A phenylalanine on a helix, with an isoleucine and a histidine roughly a turn to either side, marked the site studied here. The target was a GTPase HflX N-terminal domain-containing protein from an Actinomycetes bacterium, and the binder was a nanobody, numbered sequentially along its chain. Every structure, and every verdict on whether binding rose, fell or held steady, came from computation rather than measurement.

Target sequence: MGAIIKSVSHRQPDPAPGAQPERGFVVAVLAPGVDAKEELGELGELSAAARVEVVGELVQHRPRPDPRTYVGKGKLEELKEVYGTSGAEVLVADDELDPVQQRALENALQARVVDRTQLILDIFAQHAVSAEGKLQVELAPA

Starting nanobody: QVQLVESGGGLVQAGGSLRLSCAASGSTFPIEAAGWYRQAPGKQRELVAAIMSSGKANYADSVKGRFTLSRDNAKNTVYLQMNSLKPEDTAVYYCNVIRRAEYWGQGTQVTVSS

A model of the two together, with the target as the first chain:
Amino acid sequence: MGAIIKSVSHRQPDPAPGAQPERGFVVAVLAPGVDAKEELGELGELSAAARVEVVGELVQHRPRPDPRTYVGKGKLEELKEVYGTSGAEVLVADDELDPVQQRALENALQARVVDRTQLILDIFAQHAVSAEGKLQVELAPA
Amino acid sequence: QVQLVESGGGLVQAGGSLRLSCAASGSTFPIEAAGWYRQAPGKQRELVAAIMSSGKANYADSVKGRFTLSRDNAKNTVYLQMNSLKPEDTAVYYCNVIRRAEYWGQGTQVTVSS
């Protein structure tokens, strides 16, 4: 292990100071038997910490995410419909996404997609009150 | 309910070393990410170091080369090894842990005497 020095800016249009939280739609693929209410409650707390207001949610129970589209093709069509009527500005995925999965979701929704890793990086940035601290978080990609 | 146990702080002479620990308990879920922040009296809180589940760690410029963040996934514990300590490192150090949701420790005092 050890320190990994790299930088990939997690950039989207920054809201002005004091601006409203961004409206987010959350999507999760949960293993069979996982309590969706509890998991989405915790994801909601993470989203709020990253200044994202959850305005909708979709859950798929399956052993693991689809490697190409995250939620599987059939569920993706449902996601497009419910996302499109939710008023959301961003999709928040409950997992770290592979680039293929992220691109597929972005293309399907024509929207920005933030995975769990990026959400956590946003949280660290929100807690840093010095300019130096915030810069370090932005220069350290997931 | 997740509980954080912070330890390893104390008084040390300049040039000395300390190792801070942040252990998460009360749930079977592993630590997903952790960050250490510090706040000296009259100063703003700053991010010192952060580590992701991948093991990738990031450091503030003021501590690079002196501090090392590591994790032990089996113990759900994150360690901050602080070497070559300076009086300006004196602060309360706070652990911030992500385990499906966000949790904060109560803070650990580190005092570096000249």

The phenylalanine was target F124, and in the starting model binder A33, A50 and I98 gathered around it. Binder Y37 and R45, both in the framework, hydrogen-bonded to the target backbone at F124 and H127, respectively. Salt bridges joined binder E32 to target R116, and binder R100 to target E39 and E42. Each mutant carried one or more replacements in the nanobody and was compared with the reference, the best design up to that point.

Carrying E102I, the binder was predicted to attach about as firmly as the starting design. In CDR3, E102 had hydrogen-bonded to target H127; the isoleucine lay against target I123 and H127 in a shifted pose. Nonpolar contact may have made up for the lost bond. The reference was unchanged.

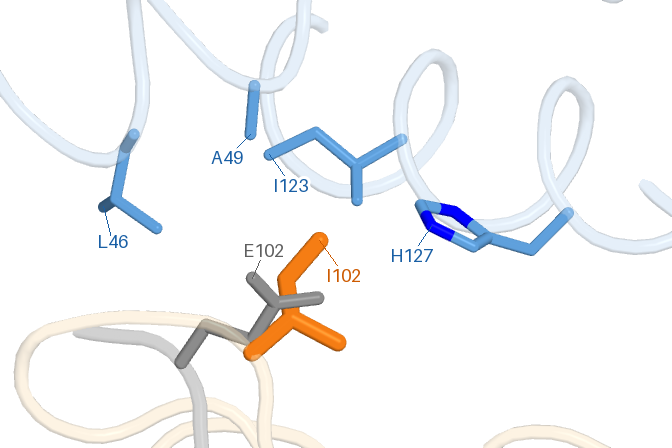
E102I is shown near target I123 and H127, with the old side chain gray, the new one orange and target residues blue. Each close-up shows one of several predicted models, with close polar atoms joined by dashes; the text follows the consensus of the predictions, so the two can differ.

When introduced into this binder, Y59V had little effect on predicted binding. Neither residue at this CDR2 position kept a steady hold on the target, so although the pose moved, the aromatic ring had no evident interaction to lose. Y59 stayed.

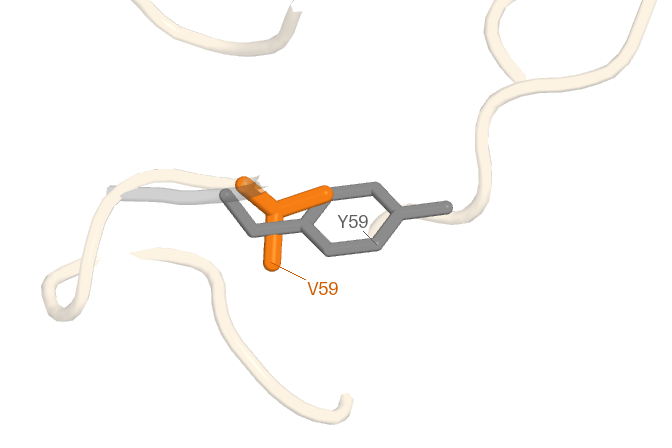
Y59V is shown with the old binder laid onto the new pose and no target residue near enough to draw.

With E32R/G35K/A50P/Y59F installed, the nanobody was modeled as an inferior binder and was set aside. No reliable placement emerged, leaving only the old contacts to reason from. In CDR1, arginine would put a positive charge where E32 had paired with target R116. Lysine and proline also altered two small residues beside target F124. Any of these could have contributed.

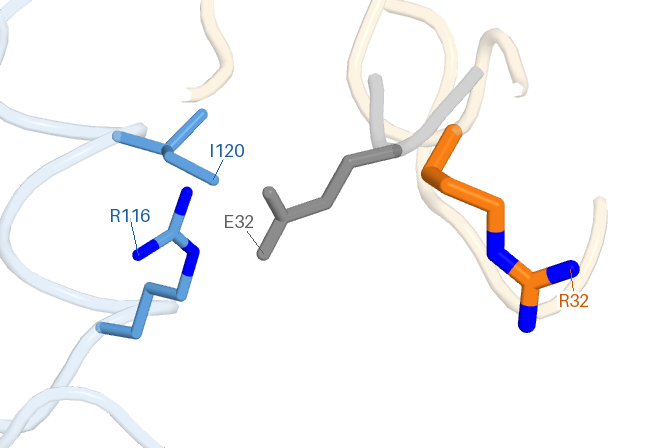
E32R is shown on the earlier design's pose beside target R116 and I120.

Computationally, the binder carrying A34V/N58D/N96G/Y103F bound unfavorably compared with the reference, and it was dropped. The original residues had only grazed the target: A34 at F124, N58 at I4 and K6, N96 at F124 and H127, and Y103 at E42. The mutant's position was uncertain, and these faint contacts did not explain the loss.

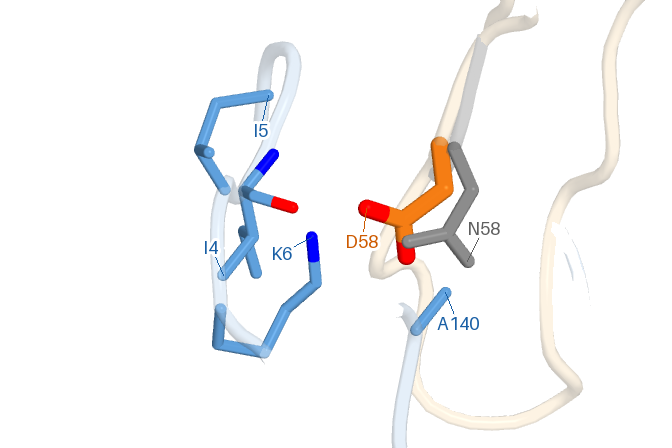
N58D is shown on the earlier design's pose near target I4, I5 and K6.

When K56D/A57T/N58D/A101V was modeled, the complex was greatly stabilized. The pose shifted, and in CDR2, D58 settled against target G2, I4 and I5, hydrogen-bonding to the backbone of the latter two. A carboxylate is well suited to accepting bonds from backbone amides near the start of a helix. D56 met target M1 where K56 had met I4, while T57 made no lasting contact. In CDR3, V101 extended the alanine's contact with target E42 to E45 as well.

No single replacement could take the credit, and N58D had already appeared in a mutant that fared worse. All four were carried forward as the new reference.

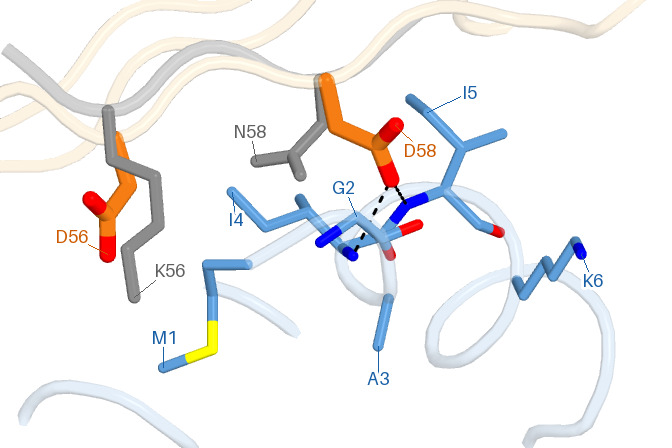
N58D and K56D are shown along target M1 to K6, with the old binder laid onto the new pose.

R99I appeared to render the binder far more potent, by prediction, than that reference. Yet neither arginine nor isoleucine at this CDR3 position touched the target consistently. The visible change was next door, where binder I98 regained a contact with target L46 that it had made in the starting design. The β-branched residue may have favored a better loop shape, though the contacts alone hardly accounted for so large a gain. R99I joined the reference.

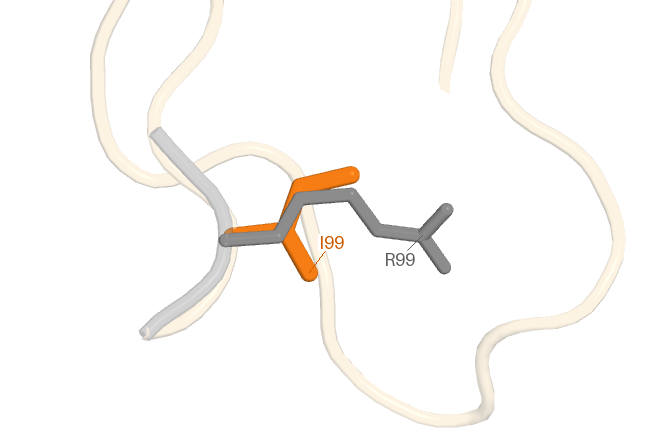
R99I is shown with no target residue close enough to draw.

Carrying F29R/T57A/V101L/E102P, the binder was expected to attach much less firmly. R29 in CDR1 gained a salt bridge to target E38, and position 57 remained peripheral. In CDR3, however, L101 kept target E45 but not E42, and P102 lay against target A49 without the hydrogen bond to H127. Binder A50 traded target F124 for I4, and I98 left L46. Since E102I had been tolerated, the missing hydrogen bond was probably not the whole story; proline may have distorted the loop. The mutant was discarded despite its new salt bridge.

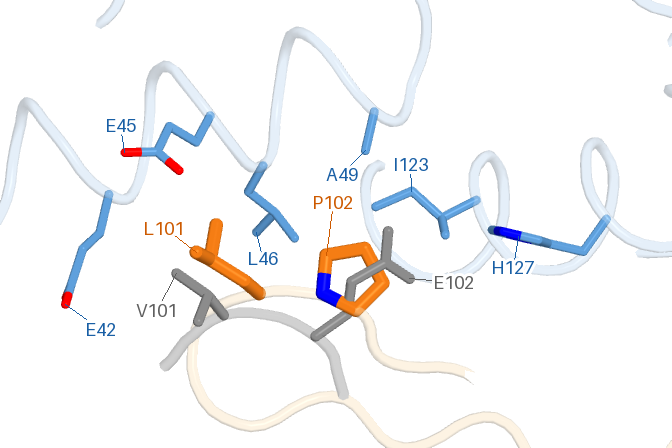
V101L and E102P are shown near target E42, E45, A49 and H127.

When introduced into the reference, E32Q impaired predicted binding. Glutamine still rested against target R116 and I120, but its neutral amide could not form the salt bridge. Binder I98 also exchanged target L46 for I123. Because the two side chains are so alike in size, the comparison pointed to the negative charge as the useful feature, and E32 was retained.

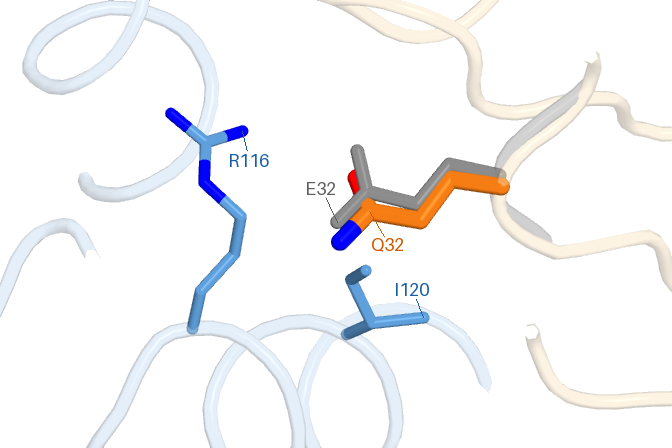
E32Q is shown beside target R116 and I120.

With R100S installed, the nanobody proved an inferior binder in the model. From CDR3, the arginine had formed salt bridges with target E39 and E42, while its backbone hydrogen-bonded to target R116. Serine kept only a contact with E42. This acidic patch seemed to call for a long, positively charged side chain, so R100 remained.

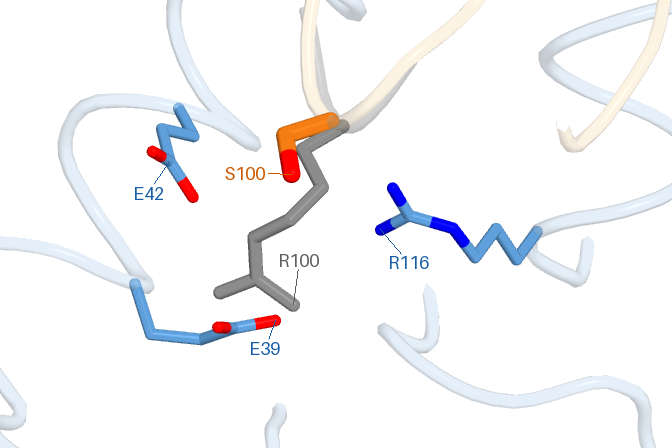
R100S is shown with target E39, E42 and R116.

Computationally, the binder carrying G35H bound very unfavorably compared with the reference. Glycine, at the end of CDR1, had merely brushed target F124, whereas histidine pressed against it. More contact was therefore no guarantee of a better design. The glycine probably left room for the target's ring, and a bulky polar group may have crowded that space or been costly to bury. G35 was kept.

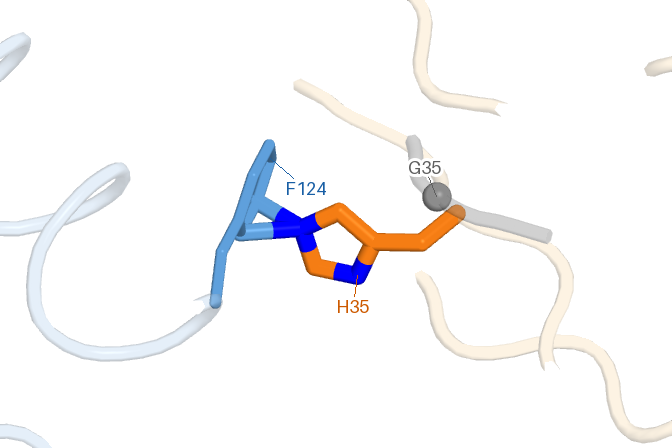
G35H is shown next to target F124.

When A33K/D58E/Y59S/R100W was modeled, the complex was strongly destabilized. With no dependable pose, the new contacts were unknown. Tryptophan could not reproduce the salt bridges of R100, lysine brought a charge to where A33 had met target F124, and glutamate lengthened the side chain that had bonded to the backbone of target I4 and I5. Their separate effects could not be resolved, and none was adopted.

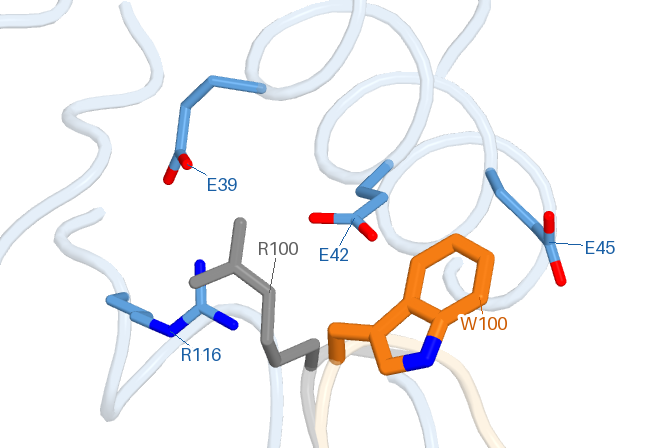
R100W is shown on the earlier design's pose near target E39, E42 and R116.

G35Q/A50G/D56E/D58G was predicted to render the binder less potent than the reference. Q35 leaned on target F124, G50 gave up the alanine's contact with that ring, and G58 lost the backbone hydrogen bonds to target I4 and I5. E56 stayed at the margin. As the pose moved, binder Y37 also lost its bond to the F124 backbone. The fit around the phenylalanine had plausibly been upset, and the set was rejected.

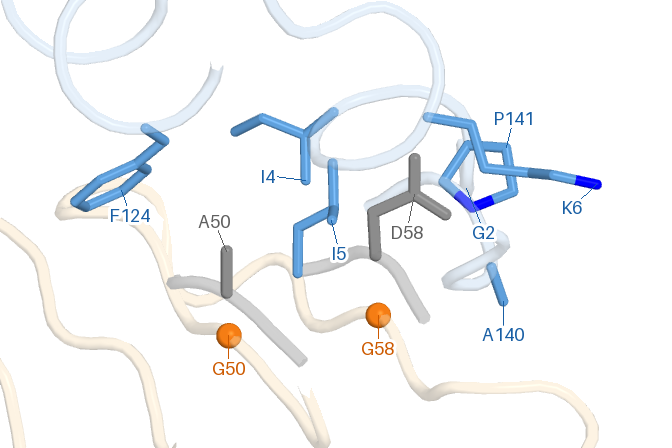
D58G and A50G are shown near target I4, I5 and F124.

Carrying A33L, the binder was computed to attach less firmly. The CDR1 alanine had touched target F124, and leucine reached I120 and L121 too. However, binder E32 no longer lay against target R116, and binder M52 parted from target I120. The larger residue seemed to win its contacts at its neighbors' expense, so A33 stood.

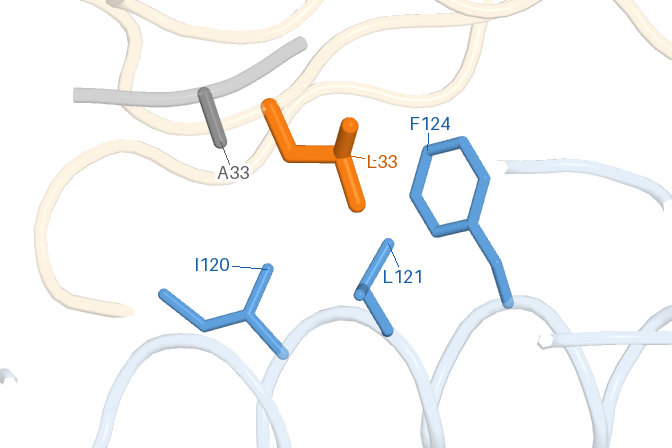
A33L is shown among target I120, L121 and F124.

When introduced together, E32G/A33G/A50G/Y59W severely impaired modeled binding. The glycines removed the salt bridge to target R116 and the methyl groups against F124, while W59 only skimmed target Q136. In the shifted pose, the framework lost the backbone bonds made by Y37 and R45, as well as the contact of binder L47 with target I5. Stripping these side chains probably left too little to seat the helix. The reference held.

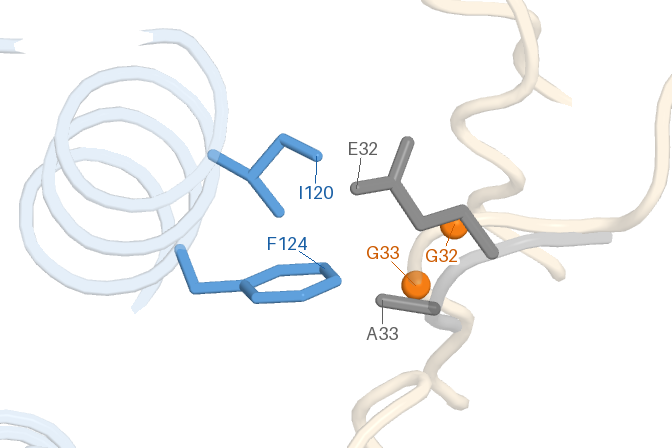
E32G and A33G are shown near target I120 and F124, with the old binder laid onto the new pose.

With D58M installed, the nanobody was predicted to be a roughly equivalent binder. Methionine gave up the hydrogen bonds to target I4 and I5 and, in an altered pose, lay against target L121 and L139. Binder I98 also picked up target F124. The aspartate's bonds were thus dispensable, apparently because hydrophobic contact could stand in for them. With no clear gain, D58 stayed.

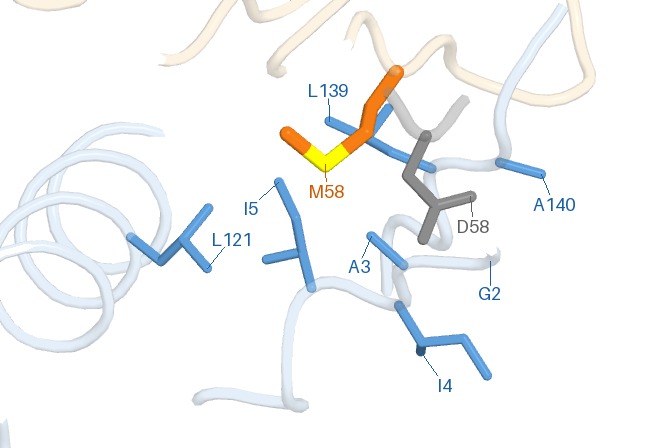
D58M is shown with target I4, I5, L121 and L139.

Computationally, the binder carrying E32D/A34T/D56E/I98F bound unfavorably compared with the reference and was not kept. In CDR3, F98 added target I123 and F124 to the isoleucine's contacts with L46 and I120. T34 remained marginal, and E56 touched target I4. But D32, though still acidic, lost the salt bridge to target R116, and binder R100 came close to that like charge. Binder L47 and M52 also lost hydrophobic contacts. The shorter acid and the larger ring were both possible causes.

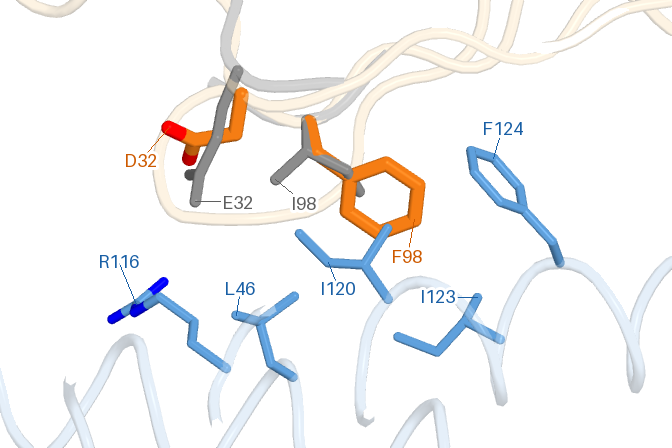
I98F and E32D are shown near target L46, R116, I120 and F124.

The best design overall was K56D/A57T/N58D/R99I/A101V, predicted to bind far better than the starting nanobody, with a confidently modeled interface.

Final sequence: QVQLVESGGGLVQAGGSLRLSCAASGSTFPIEAAGWYRQAPGKQRELVAAIMSSGDTDYADSVKGRFTLSRDNAKNTVYLQMNSLKPEDTAVYYCNVIIRVEYWGQGTQVTVSS

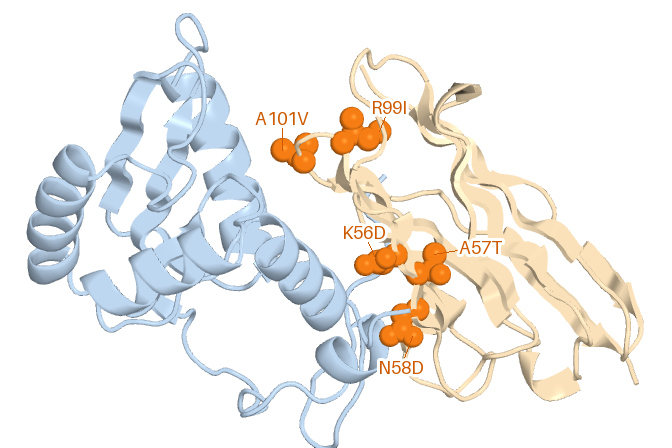
The whole final complex is shown with the target pale blue, the binder pale orange and side chains that differ from the start as orange spheres.

The predictions favored a close fit around target F124, with glycine at binder position 35 and alanine at 33 and, on less direct evidence, at 50. Hydrophobic binder residues surrounded this core: M52 against target I4, I120, L121 and F124, I98 against L46 and I120, and L47 against I5 and V8. Framework Y37 and R45 held the target backbone, and W104 covered target H127.

They also favored complementary charges, with glutamate at binder position 32 for target R116 and arginine at 100 for target E39 and E42. Isoleucine was strongly preferred to arginine at 99 despite making no steady contact. Position 58 accepted aspartate or methionine, and 102 accepted glutamate or isoleucine in the starting design, while D56, T57 and V101 were supported only as part of a group. The changes to avoid, by these predictions, were added bulk at 33 or 35, loss of either charge pairing, and wholesale trimming of the residues around the phenylalanine to glycine.